Changing a minibinder step by step against a RelE/ParE family toxin

A tryptophan on a strand stands out at one end of this site, beside helices that mix hydrophobic side chains with acidic ones. The target is a type II toxin-antitoxin system RelE/ParE family toxin from Flavobacteriaceae, possibly a single domain of it, and the binder is a helical protein of 69 residues.

Target sequence: MKYIVEWTLLADASFEDELDFILLKWNNQEVLKFIDLVDQTITTLATGTIQGKVSKKSKIRSFLISKQTTLFFSVDEQNKQIYILLFWNNKSNPKTLKRLLERFE

Starting binder sequence: MEELLRRVEGVAQEFREQKGNVSPSQIRTVKRRIKKFKEADPGETDEELLDQATRFLKARYAHRPPPAQ

Folding the sequences together gives this model.
């Protein structure tokens, strides 16, 4: 384990949006399952077992957290830092995804 | 609700002492999330909600750098 994890403002906001979405659609227990899954995912990234699909056009990586949510992140290997960029709801408009990620390219 | 949020702050303070990575504004974020959990299910006990606070703190803040002064 060697990486420091930072969250962007967009990641903070989108994480809260995902929690609110799940809470509205289901219940507290489903929100907690998602929270635990995020914890597991970030722990895996931080321990140096970096997984994720590398984008051809940028250094933004993705990791499918669940059927519903994809995590977008980037890695600064020189400084051993991971930047959590966005928690994306997979059923959302892909044009919106492209626009949101352009700020990090 | 006031007593619950005081206990949530206590959990966050304990987390901060062990990890050093939660700011006062982030403690407010945890309290806001727990308030939402209680409002969504008023039958949850304070003990259940404190466990939820711990899990939220871990997922959100366990790997972040310590907050600036």
């Amino acid at each position: 384990m060697k990486y420091i994890v930072e969250w962007t403002l967009l990641a903070d906001a989108s994480f809260e949006d995902e929690l609110d979405f799940i809470l509205l659609k289901w219940n507290n227990q489903e929100v907690l399952k998602f929270i635990d899954l995020v914890d597991q995912t970030i722990t895996t990234l931080a321990t140096g077992t970096i997984q994720g699909k590398v984008s051809k056009k940028s250094k933004i990586r993705s990791f499918l957290i669940s059927k519903q949510t994809t995590l977008f992140f980037s890695v600064d290997e020189q400084n051993k830092q991971i930047y959590i960029l966005l928690f994306w709801n997979n059923k959302s408009n892909p044009k919106t995804l492209k626009r949101l990620l352009e700020r990090f390219e | 609700m006031e007593e619950l949020l005081r206990r949530v702050e206590g959990v966050a303070q304990e987390f901060r002492e062990q990890k050093g990575n939660v700011s006062p504004s982030q403690i407010r974020t945890v309290k806001r999330r727990i308030k939402k959990f209680k409002e969504a299910d008023p039958g949850e006990t304070d003990e259940e909600l404190l466990d939820q606070a711990t899990r939220f703190l871990k997922a959100r803040y366990a790997h972040r750098p310590p907050p600036a002064q």

All structures and outcomes here are model predictions, and experiments might show something different.

The binder meets the target's helices with its own second and third helices, and a loop near its end runs along the target's strand from Ile4 to Trp7. Each step alters the incumbent, meaning the best design so far, and changes carry forward only when the variant improves on it.

Step 1. R60F and H63Y alter the binder's third helix and the loop after it. Arg60 packs on the target's Trp7, Asp12 and Phe15 and forms salt bridges with Asp12 and Glu16; His63 touches the target's Val5, Ile42 and Thr43, hydrogen bonding to Thr43 and the Val5 backbone. Engineered into the incumbent, the pair is predicted to loosen binding greatly. The variant has no reliable docked position. The larger rings may fit poorly, but neither can be blamed alone.

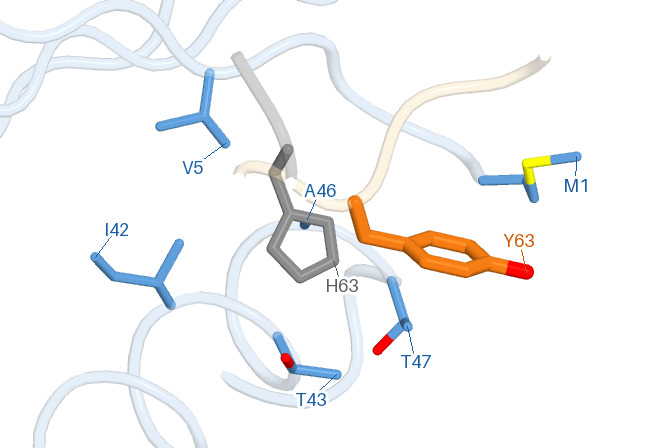
H63Y near the target's Val5, Ile42 and Thr43, with the old side chain gray, the new one orange and target residues blue. Each close-up shows one of several predicted models, with close polar atoms joined by dashes; some don't hold up in repeat predictions, and the text doesn't count them.

Step 2. Q52R and P65K replace the binder's Gln52, which rests on the target's Leu32, and Pro65, which lies against the target's Ile4 and Glu6. Of the incumbent and this variant, neither is predicted to be the better binder. Arg52 still reaches Leu32, while Lys65 only grazes the strand. The binder's Phe37 and Ala59 also slip off the target's Leu32 and Ile35, respectively, so these contacts seem to have some slack.

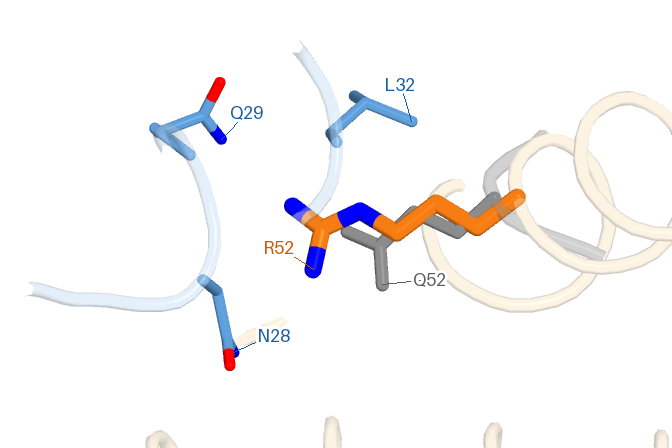
Q52R beside the target's Asn28, Gln29 and Leu32.

Step 3. K36H changes a lysine in the binder's second helix that forms a salt bridge with the target's Asp20. Should it be adopted, the target is expected to be held more weakly. His36 settles against the target's Leu23 instead. Histidine is shorter and usually uncharged, so the missing charge pair is the likely cause.

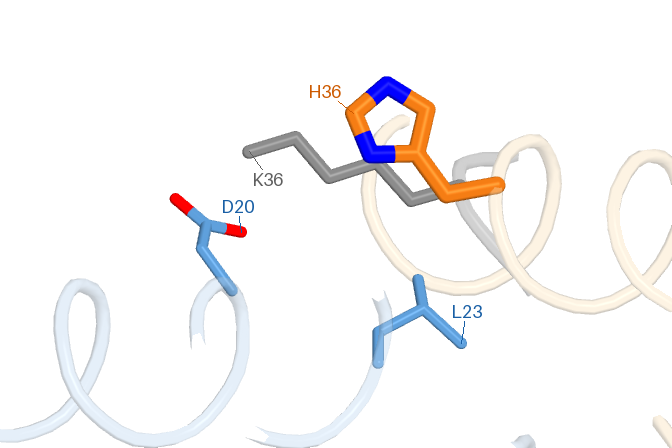
K36H with the target's Asp20 and Leu23.

Step 4. F37Y comes with A59R. The binder's Phe37 packs on the target's Asn28, Val31 and Leu32, with a backbone hydrogen bond to Asn28, and Ala59 sits against the target's Ile35 and Asp39. The variant is predicted to bind far less avidly than the incumbent. No trustworthy arrangement of the complex emerges. A hydroxyl among hydrophobic groups could be costly, as could a long arginine in an alanine's space.

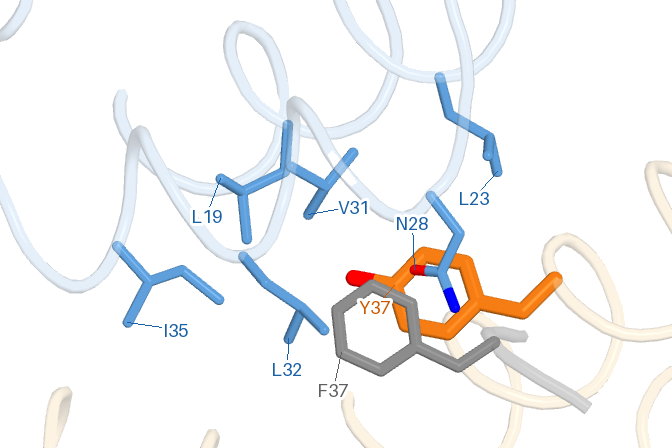
F37Y among the target's Leu19, Leu23, Asn28, Val31, Leu32 and Ile35.

Step 5. R64M replaces an arginine in the binder's loop that lies on the target's Trp7 and pairs with Asp12. Built into the incumbent, it preserves predicted binding. Met64 merely brushes the target's Ile4, Val5 and Glu6, and the binder's Arg60 loses its hold on the target's Phe15 and Glu16. These interactions appear dispensable here, perhaps because water competes for exposed charges. The starting design remains the incumbent.

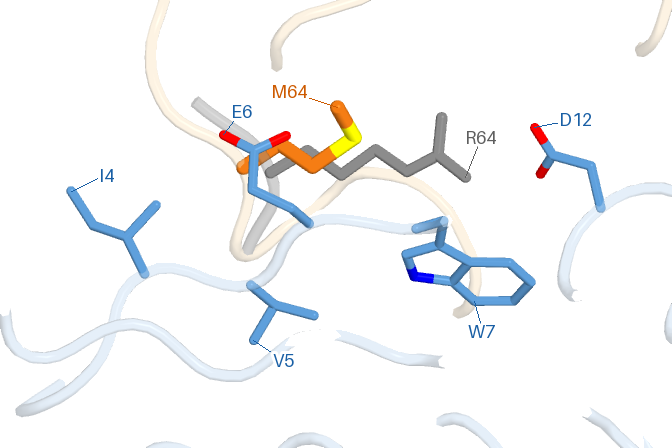
R64M near the target's Ile4, Val5, Glu6, Trp7 and Asp12.

Step 6. F56N changes a ring on the binder's third helix that packs on the target's Phe15 and Leu19. Between incumbent and variant, the better predicted binder is the incumbent. Asn56 hardly reaches those residues or the target's Ile35. A small polar amide probably leaves this hydrophobic patch poorly covered.

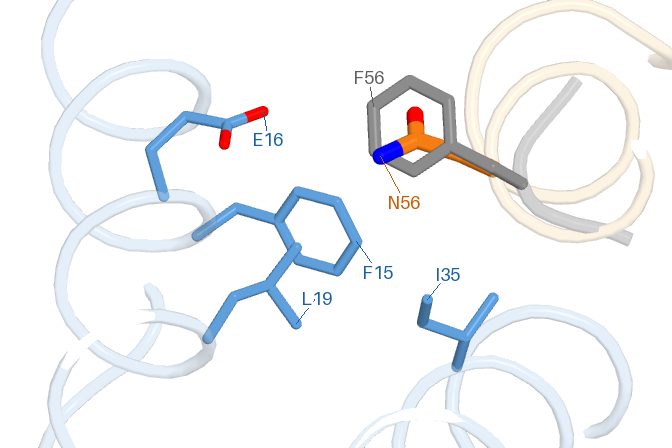
F56N facing the target's Phe15, Leu19 and Ile35.

Step 7. R60M changes the binder's Arg60, which packs on the target's Trp7, Asp12 and Phe15 and pairs with Asp12 and Glu16. If it is adopted, the target is expected to be held more tightly, and the variant becomes the incumbent. Met60 keeps the packing without the salt bridges. The binder's Phe56 now reaches the target's Ile35, and His63 gains a hydrogen bond to the target's Asp39 while losing its backbone bond to Val5. A slender chain may fit beside the aromatic rings more comfortably than arginine's broad tip.

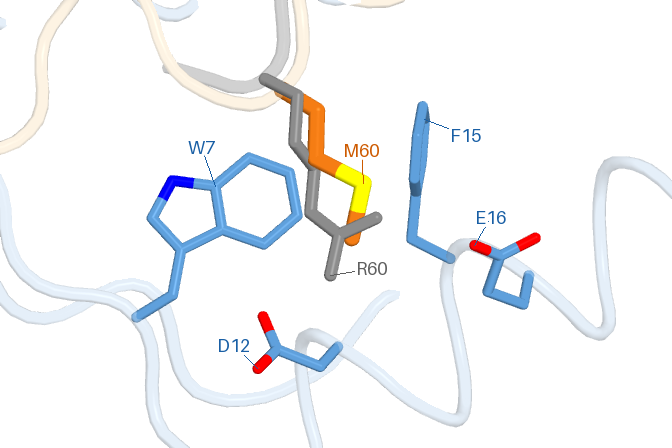
R60M against the target's Trp7, Asp12, Phe15 and Glu16.

Step 8. F15L alters the binder's own Phe15, a first-helix residue with no lasting target contact. The variant is expected to bind less avidly than the incumbent. Leu15 also stays clear of the target, and the binder's Arg32 gains a salt bridge with the target's Glu16. The contacts do not explain the loss; the ring may help support the binder's fold.

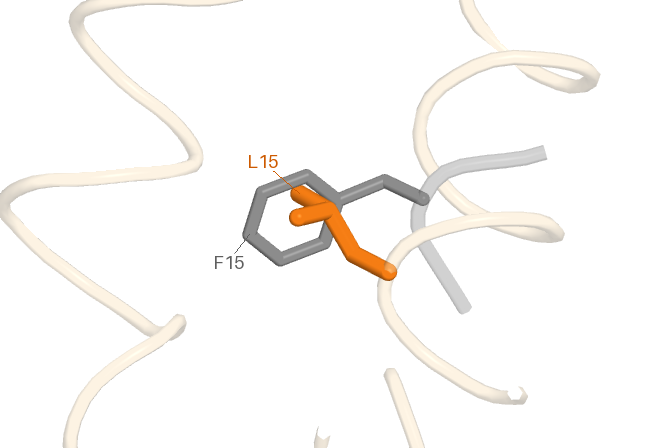
F15L in the binder, with no target residue close enough to draw.

Step 9. D41N neutralizes an aspartate in a binder loop that just grazes the target's Asn28. Introduced into the incumbent, it loosens predicted binding. Asn41 grazes the same residue, and the binder's Arg32 again pairs with the target's Glu16. The contacts offer no clear cause, though the aspartate might steady its loop.

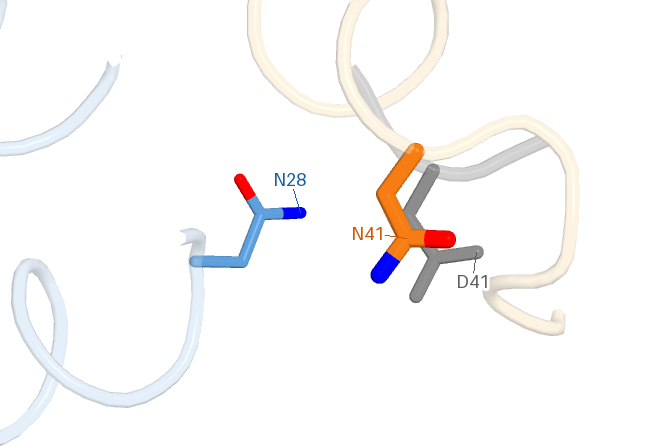
D41N next to the target's Asn28.

Step 10. R33E and F37M both alter the binder's second helix. Arg33 forms salt bridges with the target's Glu16 and Asp20, hydrogen bonds to the Glu16 backbone and packs on Leu19; Phe37 touches the target's Asn28 and Val31. Of the two designs, the incumbent is the better predicted binder by far. Glu33 puts negative charge beside Glu16 and Asp20, Met37 loses Val31, and the binder's third helix loses contact with the target's Ile35. Repulsion is a plausible cause, although poorer packing could contribute.

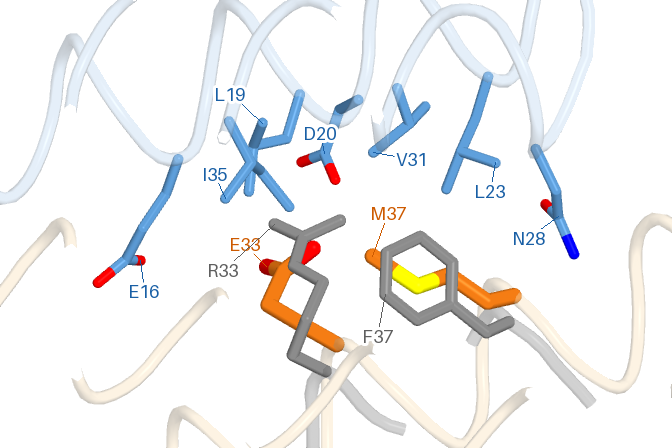
R33E and F37M with the target's Glu16, Leu19, Asp20, Asn28 and Val31.

Step 11. R33Q and R64E replace the binder's Arg33, partner of the target's Glu16 and Asp20, and Arg64, which touches the target's Trp7 and Asp12. Should both be adopted, the target is predicted to be held far more weakly. The complex has no dependable modelled arrangement. Glutamine cannot form salt bridges, and glutamate could repel Asp12. Step 5 tolerates a neutral residue at position 64, but that does not show that an acid is harmless there.

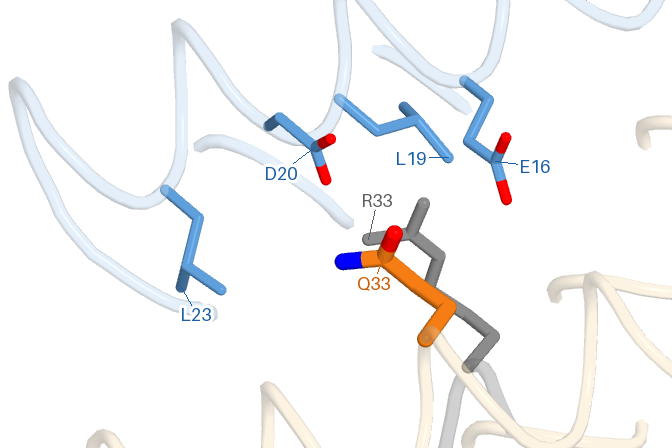
R33Q near the target's Glu16, Leu19, Asp20 and Leu23.

Step 12. M60K replaces the binder's Met60, which packs on the target's Trp7, Asp12 and Phe15. The variant is expected to bind about as well as the incumbent, so methionine stays. Lys60 keeps that packing and restores salt bridges with Asp12 and Glu16. Positive charge is evidently acceptable here, which suggests that the gain in step 7 comes from shape: lysine and methionine are both narrow, flexible and unbranched.

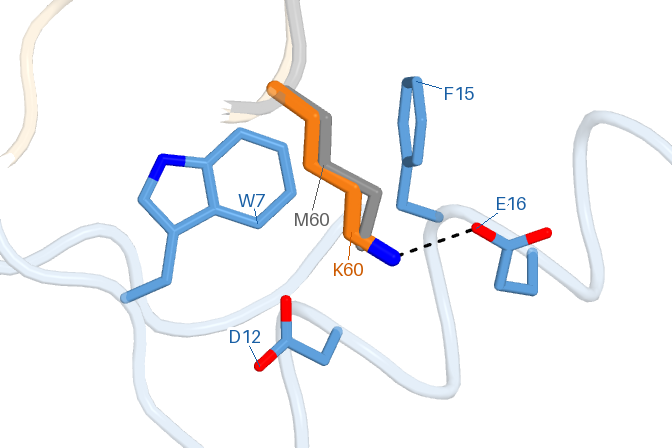
M60K beside the target's Trp7, Asp12, Phe15 and Glu16.

Step 13. M60W puts tryptophan in place of the same binder methionine, against the target's Trp7, Asp12 and Phe15. Engineered into the incumbent, it is predicted to loosen binding sharply. Trp60 keeps those contacts, reaches the target's Glu16 and hydrogen bonds to Asp12, but the binder's Phe56 comes away from the target's Ile35. The rigid ring system may displace its neighbors, a reminder that added contacts need not mean a better fit.

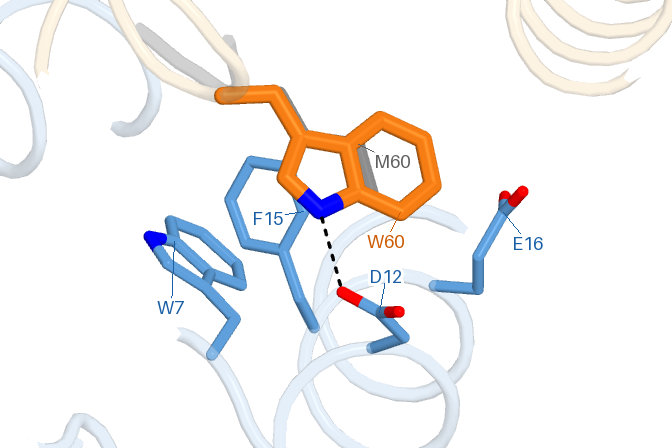
M60W with the target's Trp7, Asp12, Phe15 and Glu16.

Step 14. F37L and F56L replace the binder's Phe37, on the target's Asn28 and Val31, and Phe56, on the target's Phe15, Leu19 and Ile35. Of incumbent and variant, the better predicted binder is the incumbent. Leu37 shifts to the target's Leu23, and Leu56 loses Leu19. Contacts rearrange elsewhere too, with the binder's Arg33 releasing its salt bridge to the target's Glu16. Leucine may be too small at either position or both.

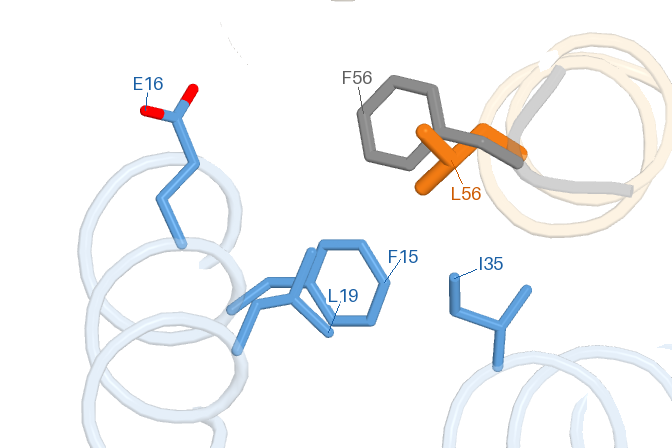
F56L near the target's Phe15, Leu19 and Ile35.

Step 15. R55L changes an arginine on the binder's third helix that lies across the target's Leu32 and pairs with Asp36. With it adopted, the target is expected to be held more weakly. Leu55 scarcely meets Leu32 or Ile35, and the binder's Phe56 and Ala59 both lose the target's Ile35. Arginine probably suits this spot because its stem covers a hydrophobic residue while its tip reaches an acid.

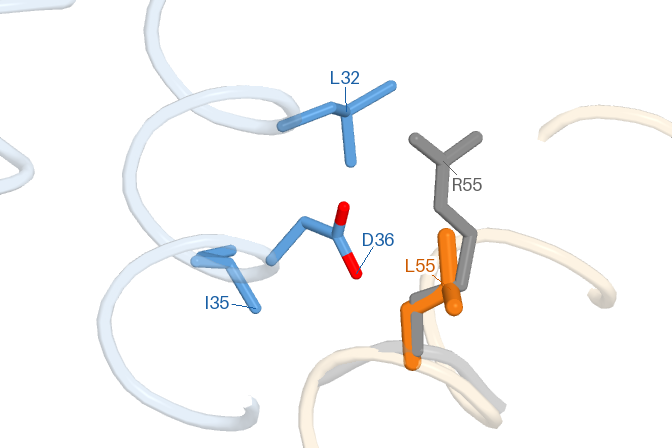
R55L beside the target's Leu32, Ile35 and Asp36.

Step 16. R28Q and A62G alter the binder's second helix and the loop after its third, where neither old residue steadily touches the target. The variant is predicted to bind more avidly than the incumbent and replaces it, carrying R60M along. The new residues make no regular target contact either, so the interface does not explain the gain. Glycine might let the loop bearing the binder's His63 settle more easily, but neither change is tested alone.

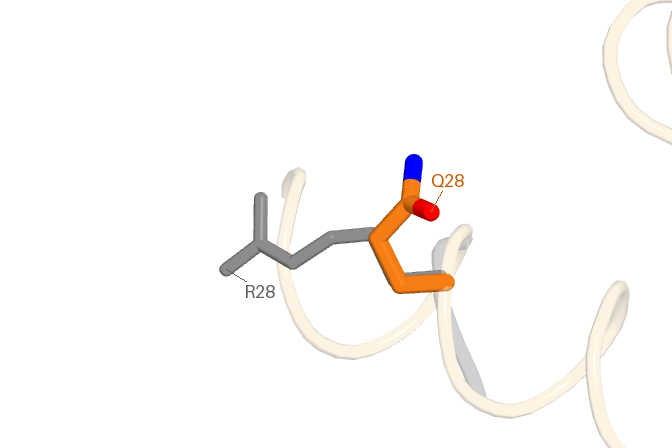
R28Q in the binder, with no target residue near enough to show.

Step 17. V30A and L57Y change residues in the binder's second and third helices, both without lasting target contacts. Built into the incumbent, they are predicted to loosen binding greatly. Neither new residue engages the target, and the binder's His63 loses a hydrogen bond to the backbone of the target's Asp39. That seems too little to explain the drop; disturbed packing between the binder's helices is a possibility.

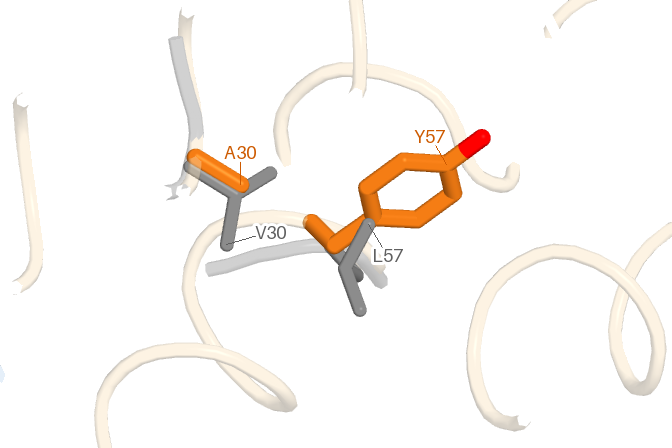
V30A and L57Y in the binder, with no target residue within drawing range.

Step 18. R7Q replaces an arginine in the binder's first helix that has no steady contact with the target. Of the two designs, neither is predicted to bind better, and the incumbent stays. Gln7 likewise keeps clear of the interface, so this charge probably matters little.

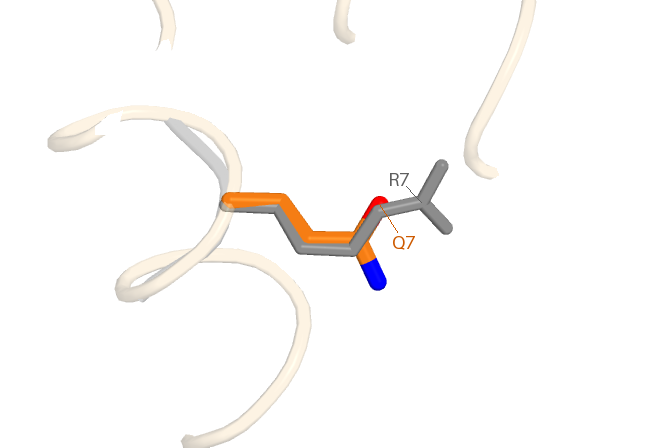
R7Q in the binder, with no target residue close enough to appear.

The best design overall is the step 16 variant, carrying R28Q, R60M and A62G. It is predicted to bind far better than the starting design, and its interface is modelled with confidence.

Final binder sequence: MEELLRRVEGVAQEFREQKGNVSPSQIQTVKRRIKKFKEADPGETDEELLDQATRFLKAMYGHRPPPAQ

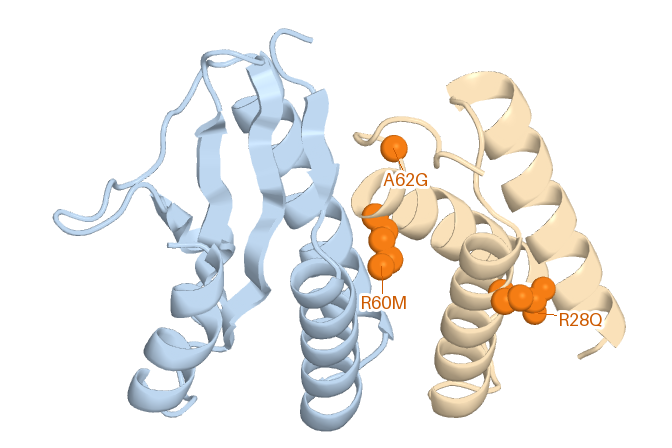
The whole final complex, with the target pale blue, the binder pale orange and side chains that differ from the start as orange spheres.

The predictions favor a binder that covers this target's hydrophobic residues and meets the acids beside them with long, positive side chains. Binder position 56 favors phenylalanine against the target's Phe15, Leu19 and Ile35. Position 60 favors a slender chain, methionine or lysine, against the target's Trp7, Asp12 and Phe15. Lys36 suits the target's Asp20, and Arg55 suits its Leu32 and Asp36. The binder's Arg33, facing the target's Glu16 and Asp20, also looks worth keeping, as do Phe37, Ala59 and His63, although these are only ever changed in pairs.

Binder positions 7, 52, 64 and 65 appear more forgiving. The predictions discourage a bulky ring at position 60, a small polar residue at 56, loss of positive charge at 36 or 55, and probably any acid facing the target's acids. They also favor care away from the interface: keeping the binder's Phe15, Asp41 and the Val30 and Leu57 pair, and taking Gln28 and Gly62 together.